# Editing a minibinder against a heavy-metal-associated domain

Small side chains give a binder little to grip, and charged ones need well-placed partners. This site on the heavy-metal-associated domain-containing protein of Micromonospora endolithica posed both problems, combining alanine, glycine and serine with a tyrosine and nearby glutamates.

Target sequence: MCTSETSCGCATSADTAGSATSAPDGIRTTYTVSGMTCGGCAKSVSGYISALAGVTGVEVNVTDGAVTVTSDAALETAEVRSAVEQAGYQLVS

Starting binder, 81 residues: SPPPAEAEKQIRIVIRVNVNNAKRKIRRIIRRGGGREAIRRVAEAVRRHIERKAAEIFGRNIPPRIRRAIEDAIEELLRLG

The predicted pose of the binder on its target:
């Protein structure tokens, strides 16, 4: 419940409202990756995953070990796993 | 001036990732009795994707070393069939 405490931040900083919230945004899939301990690890993983065909965005949360991949088409888990392993990490999920 | 080392590193990552994925697809095709045309289609799709990435990184003047690396990678895929 975040009604009266005012610390619930679903904040909207909409500067360029015309383009920022496009309805078609692709498929988002979240993977759990073990072995990431720093920001340099996130950049490496992002570089390998963005090399995959169809990927339009990669978001990495090093704290949680979560990688969210936005793509135009469904990705095969084997393709994502291979990219993560080539980056030096392991796909858990 | 020469292209940044990061640009060459990124394109080599693109080549490695997509070639490894393509090899997996081609071996699956062969195991299921697929023909050379299916293999060629996989190789062509990979080539098109890698060339698109190279154009994004290098623009119109993709270094000859990179073009040769792409050709070698595609030839390797076709040799699997």
């Amino acid at each position: 419940m975040c009604t009266s405490e005012t610390s619930c931040g679903c904040a909207t900083s909409a500067d360029t409202a015309g383009s920022a919230t496009s309805a078609p945004d692709g498929i988002r899939t979240t993977y759990t990756v073990s072995g990431m301990t720093c920001g340099g690890c996130a950049k490496s993983v992002s570089g390998y995953i963005s090399a995959l065909a169809g990927v339009t965005g990669v978001e990495v949360n090093v704290t949680d070990g979560a990688v969210t991949v936005t793509s135009d088409a469904a990705l095969e888990t084997a393709e994502v796993r291979s990219a993560v392993e080539q980056a030096g990490y392991q796909l858990v999920s | 001036s020469p292209p940044p080392a990061e640009a060459e590193k990124q394109i080599r990552i693109v080549i490695r990732v997509n070639v490894n994925n393509a090899k997996r697809k081609i071996r699956r095709i062969i195991r299921r009795g697929g023909g050379r045309e299916a293999i060629r289609r996989v190789a062509e799709a990979v080539r098109r994707h890698i060339e698109r990435k190279a154009a994004e990184i290098f623009g119109r003047n993709i270094p000859p070393r990179i073009r040769r690396a792409i050709e070698d990678a595609i030839e390797e895929l076709l040799r699997l069939g």

All structures and outcomes here were computed, and none was confirmed by experiment. Each variant was built from, and compared with, the parent sequence, meaning the best design so far. Edited positions always belong to the binder.

## V14L + V17H + K25R + R28K

On the binder's first helix, V14 touched target A51, and V17 lay against target Y48, A51 and L52. K25 and R28 formed salt bridges with target E79 and E76, respectively. The variant scored far below the starting design and had no reliable placement. A bulky, polar histidine may suit that nonpolar patch poorly, though any of the edits could have contributed.

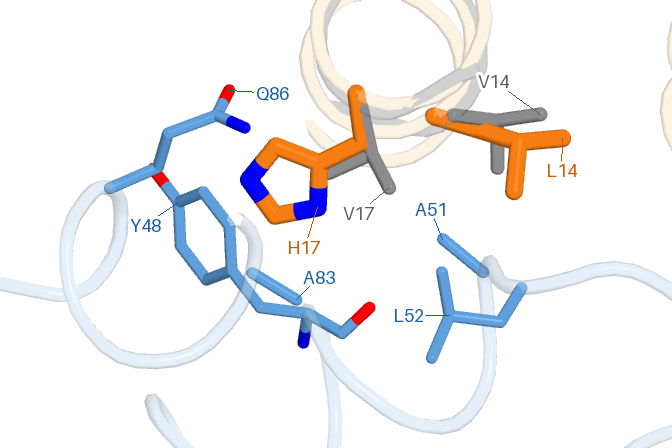
V17H and V14L overlaid on the parent pose near target Y48, A51 and L52, with old side chains gray, new ones orange and target residues blue. These views use one predicted model apiece and draw its polar contacts as dashes; the discussion ignores those that don't recur across predictions.

## Q10N + R16A + K25N

Q10 hydrogen-bonded to the backbone of target G47, R16 rested against target Q86, and K25 paired with target E79. Binding was predicted to be much worse, and the docking became uncertain. All three replacements were shorter and two removed positive charge, so lost reach and charge pairing were plausible causes.

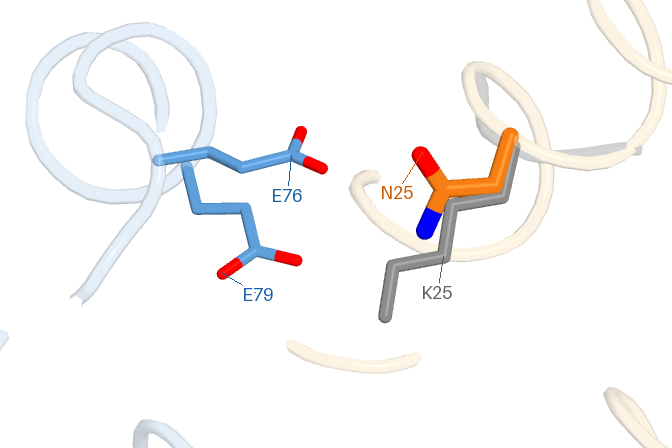
K25N superimposed on the parent pose beside target E76 and E79.

## V17L + N20W + R24Y

V17 occupied the target's Y48/A51/L52 patch, N20 hydrogen-bonded to target Q86, and R24 grazed target A78 and S82. This combination ranked far lower. No dependable complex emerged, perhaps because a larger aliphatic group and two aromatic rings crowded one helical face.

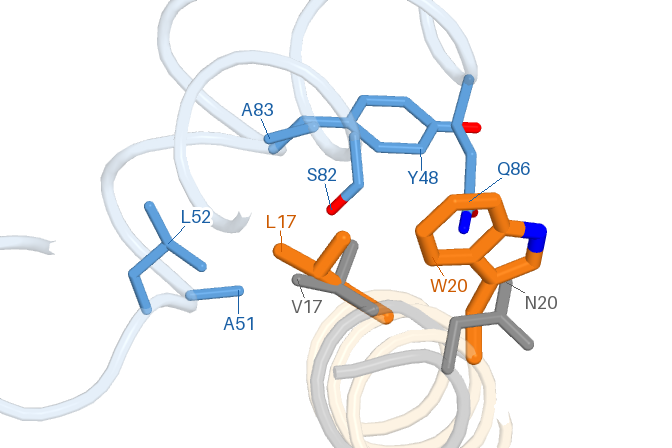
V17L and N20W with target Y48, A51, L52, S82 and Q86.

## Q10M + H49Y + K53R

Q10 bonded to the target's G47 backbone. On the second helix, H49 bonded to the backbone of target A51 and touched A53, while K53 bonded to the backbone of target S50. Together the edits were predicted to improve binding, and the variant became the parent sequence.

M10 traded the hydrogen bond for nonpolar contact with target A51. Y49 hydrogen-bonded to the backbone of both target A51 and L52 and lay against L52 and A53, while R53 kept the S50 bond. Backbone carbonyls at a helix end are often free to accept hydrogen bonds, which may favor tyrosine's longer reach, but its contribution was not isolated.

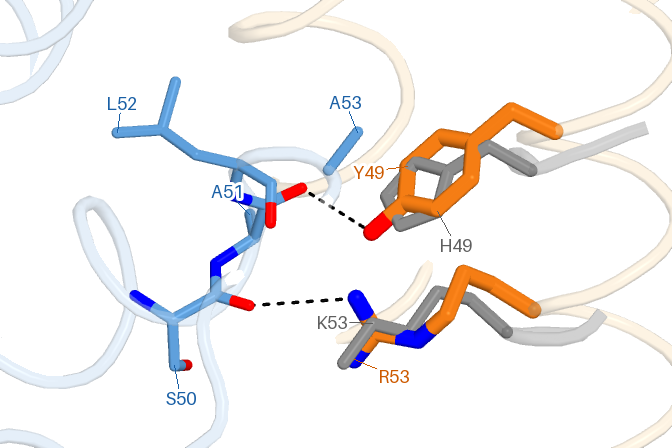
H49Y and K53R beside target S50, A51, L52 and A53.

## V14L + R16F + V17T

V14 and V17 covered the patch around target A51, and R16 now hydrogen-bonded to target Y48 besides touching Q86. The variant fell far below the parent sequence, with its position unresolved. Phenylalanine cannot donate arginine's hydrogen bond, and threonine, though valine's size, would bring a hydroxyl into nonpolar surroundings.

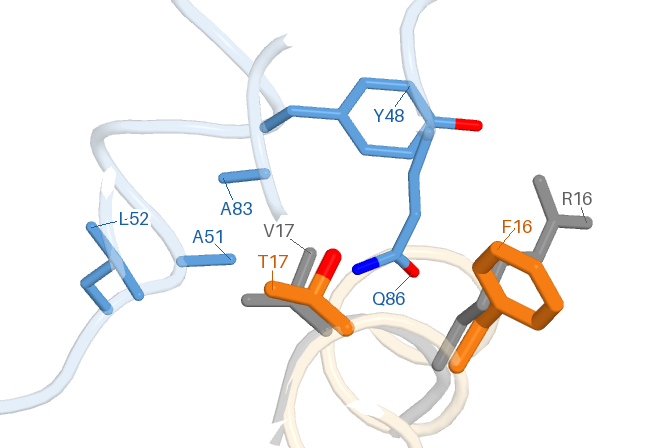
V17T and R16F laid over the parent pose near target Y48, A51, L52 and Q86.

## N21K + Y49E

N21 leaned against target E79, and Y49 bonded to the target backbone at A51 and L52. Predicted binding was severely impaired, leaving no trustworthy pose. Glutamate lacks a ring and cannot normally donate to carbonyls, a likely cost even if lysine could pair with target E79.

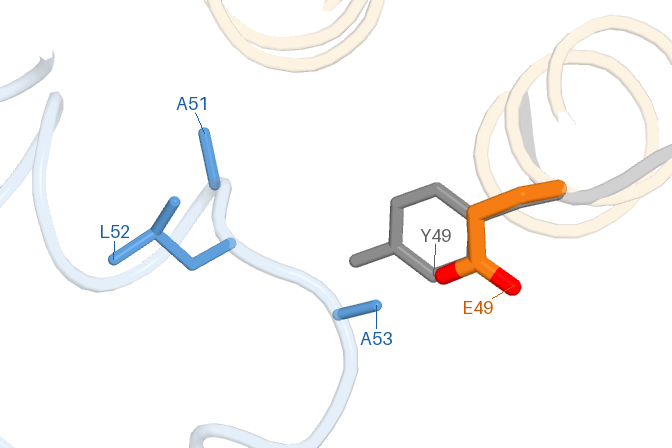
Y49E overlaid on the parent pose at target A51, L52 and A53.

## R24D + R28K + Y49F

R24 touched target A78 and hydrogen-bonded to S82, R28 only brushed target E76, and Y49 held its backbone bonds. The variant ranked far lower.

F49 still lay against target A51, L52 and A53, but the hydrogen bonds went with the hydroxyl. Neither D24 nor K28 kept a stable contact, and aspartate may have been repelled by the target's glutamates. The hydroxyl's value was therefore suggested but not separated from these other losses.

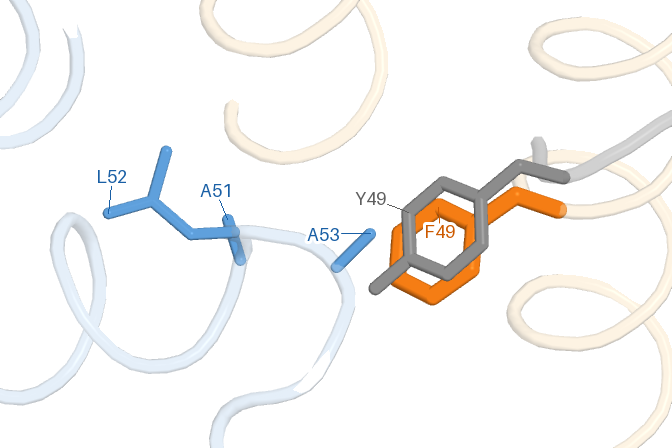
Y49F against target A51, L52 and A53.

## E6I + R24K

E6 formed a salt bridge with target K43, while R24 met target A78 and S82. The pair scored far below the parent sequence and could not be docked with confidence. Isoleucine removed a charge partner, and lysine, although positive, may not have reproduced arginine's reach and flat guanidinium group.

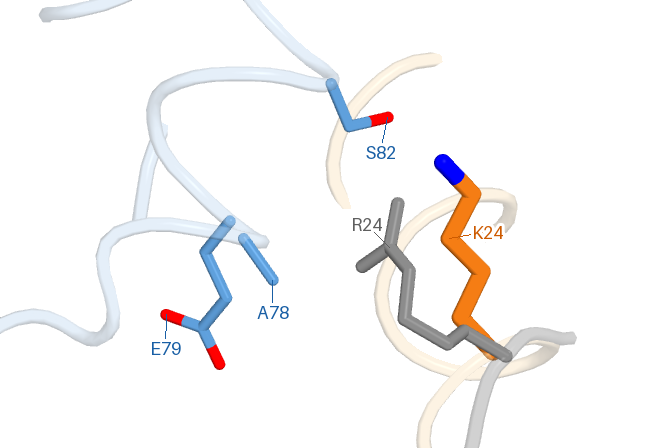
R24K near target A78, E79 and S82.

## I13S + V17A + R24A + R53P

I13 and V17 both contacted target Y48, R24 reached target A78 and S82, and R53 bonded to the target's S50 backbone. The variant was predicted to bind much worse, and no clear arrangement survived. Smaller side chains probably left the tyrosine patch uncovered, while proline could have distorted the second helix.

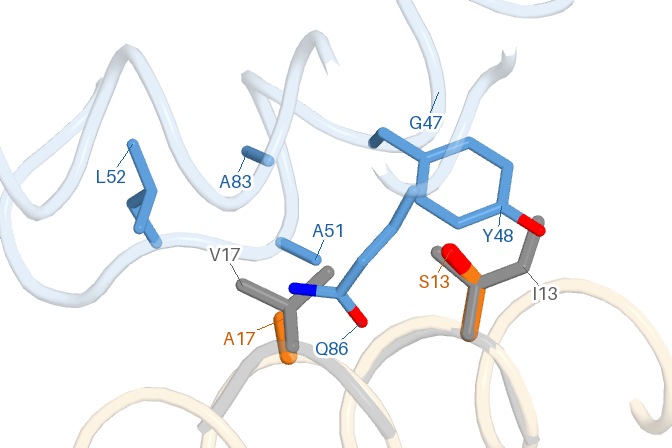
V17A and I13S superimposed on the parent pose near target Y48, A51 and L52.

## P3S + E56Q

Neither P3, in the N-terminal loop, nor E56, on the second helix, made lasting contact with the target. The variant scored above the parent sequence and replaced it. S3 and Q56 also stayed clear of the target, so contacts did not explain the gain.

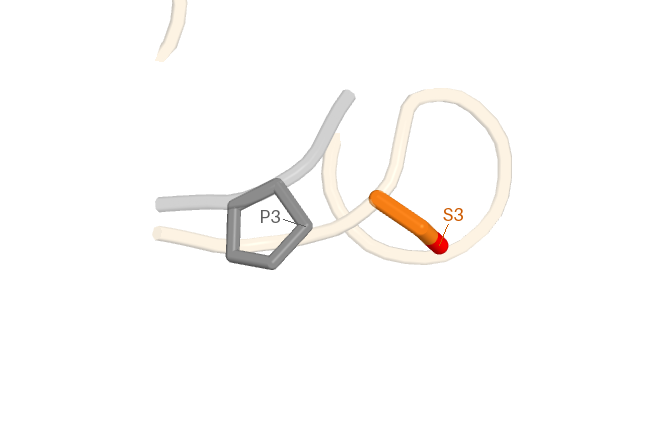
P3S, with no target residue close enough to draw.

## V17M + R28K

V17 sat against target Y48, A51 and L52, and R28 was salt-bridged to target E76. The edits were predicted to impair binding greatly, and the pose became unreliable. Both kept their chemical class, hinting that shape mattered at one or both positions.

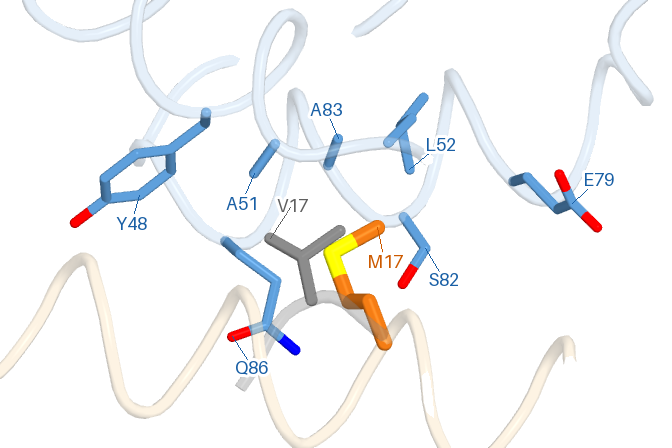
V17M amid target Y48, A51, L52, A83 and Q86.

## N20Q + R24Q + R28N + R53M

N20 bonded to target Q86, R24 touched target A78, R28 paired with target E76, and R53 bonded to the target's S50 backbone. This variant ranked far lower, without a credible placement. Removing three arginines probably sacrificed both attraction to the acidic patch and a backbone anchor.

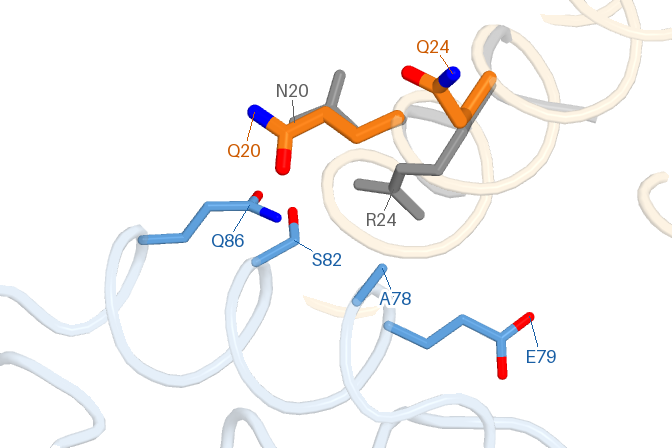
R24Q and N20Q laid over the parent pose near target A78, E79, S82 and Q86.

## V14P + Y49K

V14 contacted target A51, while Y49 bonded to the target's A51 and L52 backbone and touched A53. Predicted binding dropped sharply, and the complex was poorly defined. Proline may have broken the first helix, and lysine can donate hydrogen bonds but offers no aromatic surface.

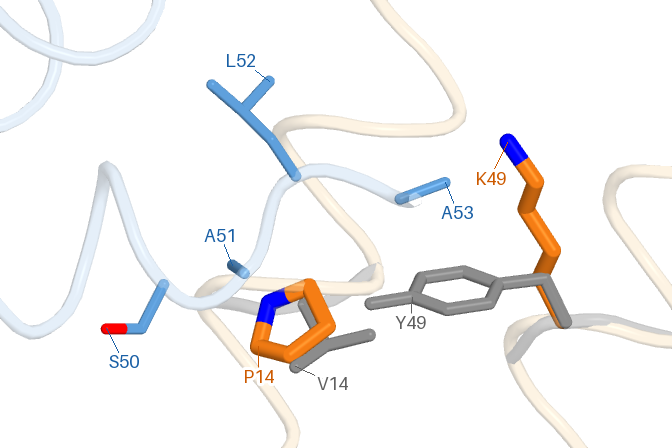
Y49K and V14P overlaid on the parent pose beside target S50, A51, L52 and A53.

## R12N + K25R + V46T + I57L

K25 was salt-bridged to target E79, whereas R12, V46 and I57 had no persistent target contact. The variant ranked higher and became the parent sequence.

R25 kept the salt bridge, the other new residues stayed off the target, and M10 regained contact with target A51. Arginine can engage a carboxylate through paired hydrogen bonds, but indirect effects of the other edits were also possible. K25R had appeared in the first variant too, so it did not guarantee a gain.

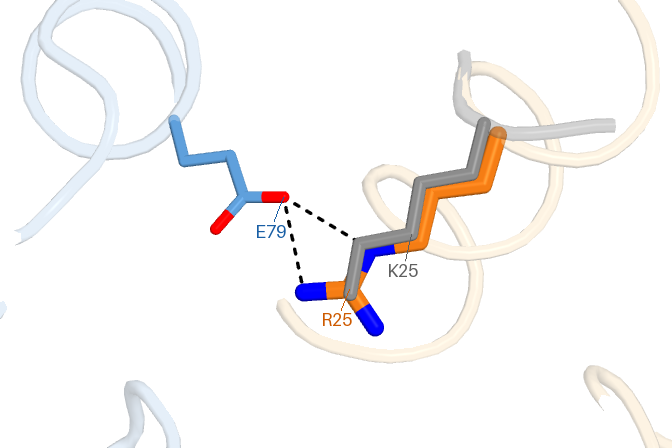
K25R with target E79.

## K9H + E51Y + P64R

K9, E51 and P64, one on each binder helix, did not steadily touch the target. The variant scored about level with the parent sequence, which was retained. The replacements made no lasting contacts either, consistent with tolerant positions outside the interface.

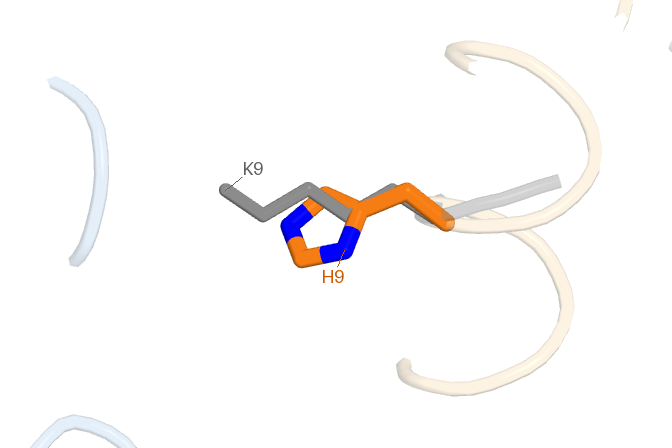
K9H, with no target residue near enough to show.

## M10F + I13L + V14F

M10 and V14 rested against target A51, and I13 against target Y48. Binding was predicted to be far worse, with no convincing pose. Two rigid rings may have been too bulky around the alanine, and leucine's different branching could have disturbed the tyrosine contact.

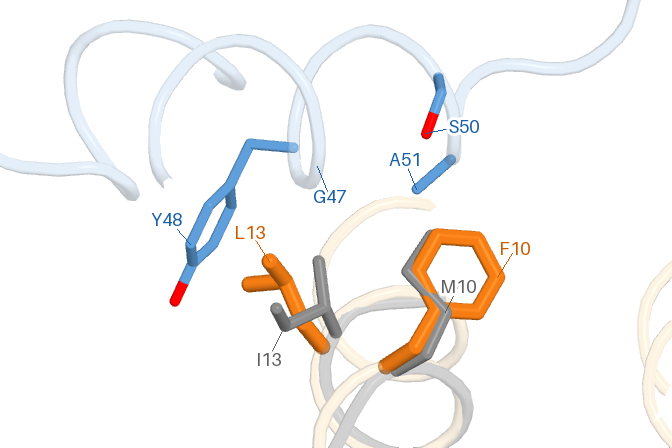
M10F and I13L superimposed on the parent pose near target G47, Y48, S50 and A51.

## The final design

The best design carried P3S + Q10M + R12N + K25R + V46T + H49Y + K53R + E56Q + I57L. It ranked far higher than the start and had a confidently predicted interface.

Final sequence: SPSPAEAEKMINIVIRVNVNNAKRRIRRIIRRGGGREAIRRVAEATRRYIERRAAQLFGRNIPPRIRRAIEDAIEELLRLG

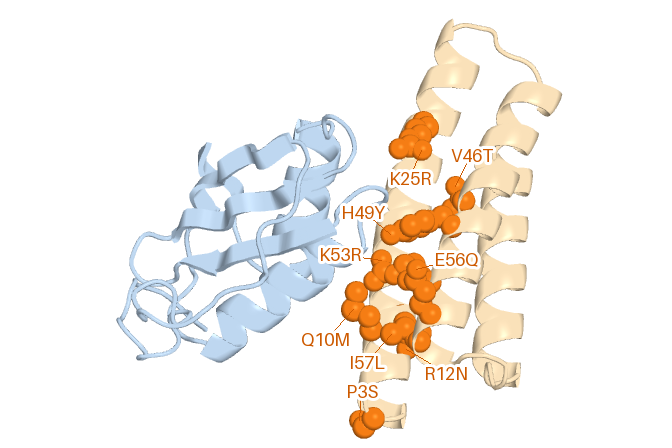
The final complex, with the target pale blue, the binder pale orange and side chains that differ from the start as orange spheres.

## What the predictions favor

Because edits always came in groups, these preferences are inferences. The predictions favored compact, branched, nonpolar side chains at binder I13, V14 and V17 over target Y48, A51 and L52, with flexible M10 alongside. Hydrogen-bond donors suited the target backbone from S50 to L52: binder N18, R53 and Y49, whose ring also covered target L52 and A53.

Positive side chains suited the acidic patch, with binder R25 paired to target E79 and R28 to E76. Binder R16, N20, N21 and R24 completed the interface along target Y48, Q86, S82, E79 and A78.

The predictions argued against resizing or adding polarity at binder V14 and V17, replacing Y49, stripping interface arginines, or putting proline into the contact helices. Even conservative swaps at contact positions often appeared in much lower-ranked variants, whereas edits confined to positions outside the interface were neutral or favorable.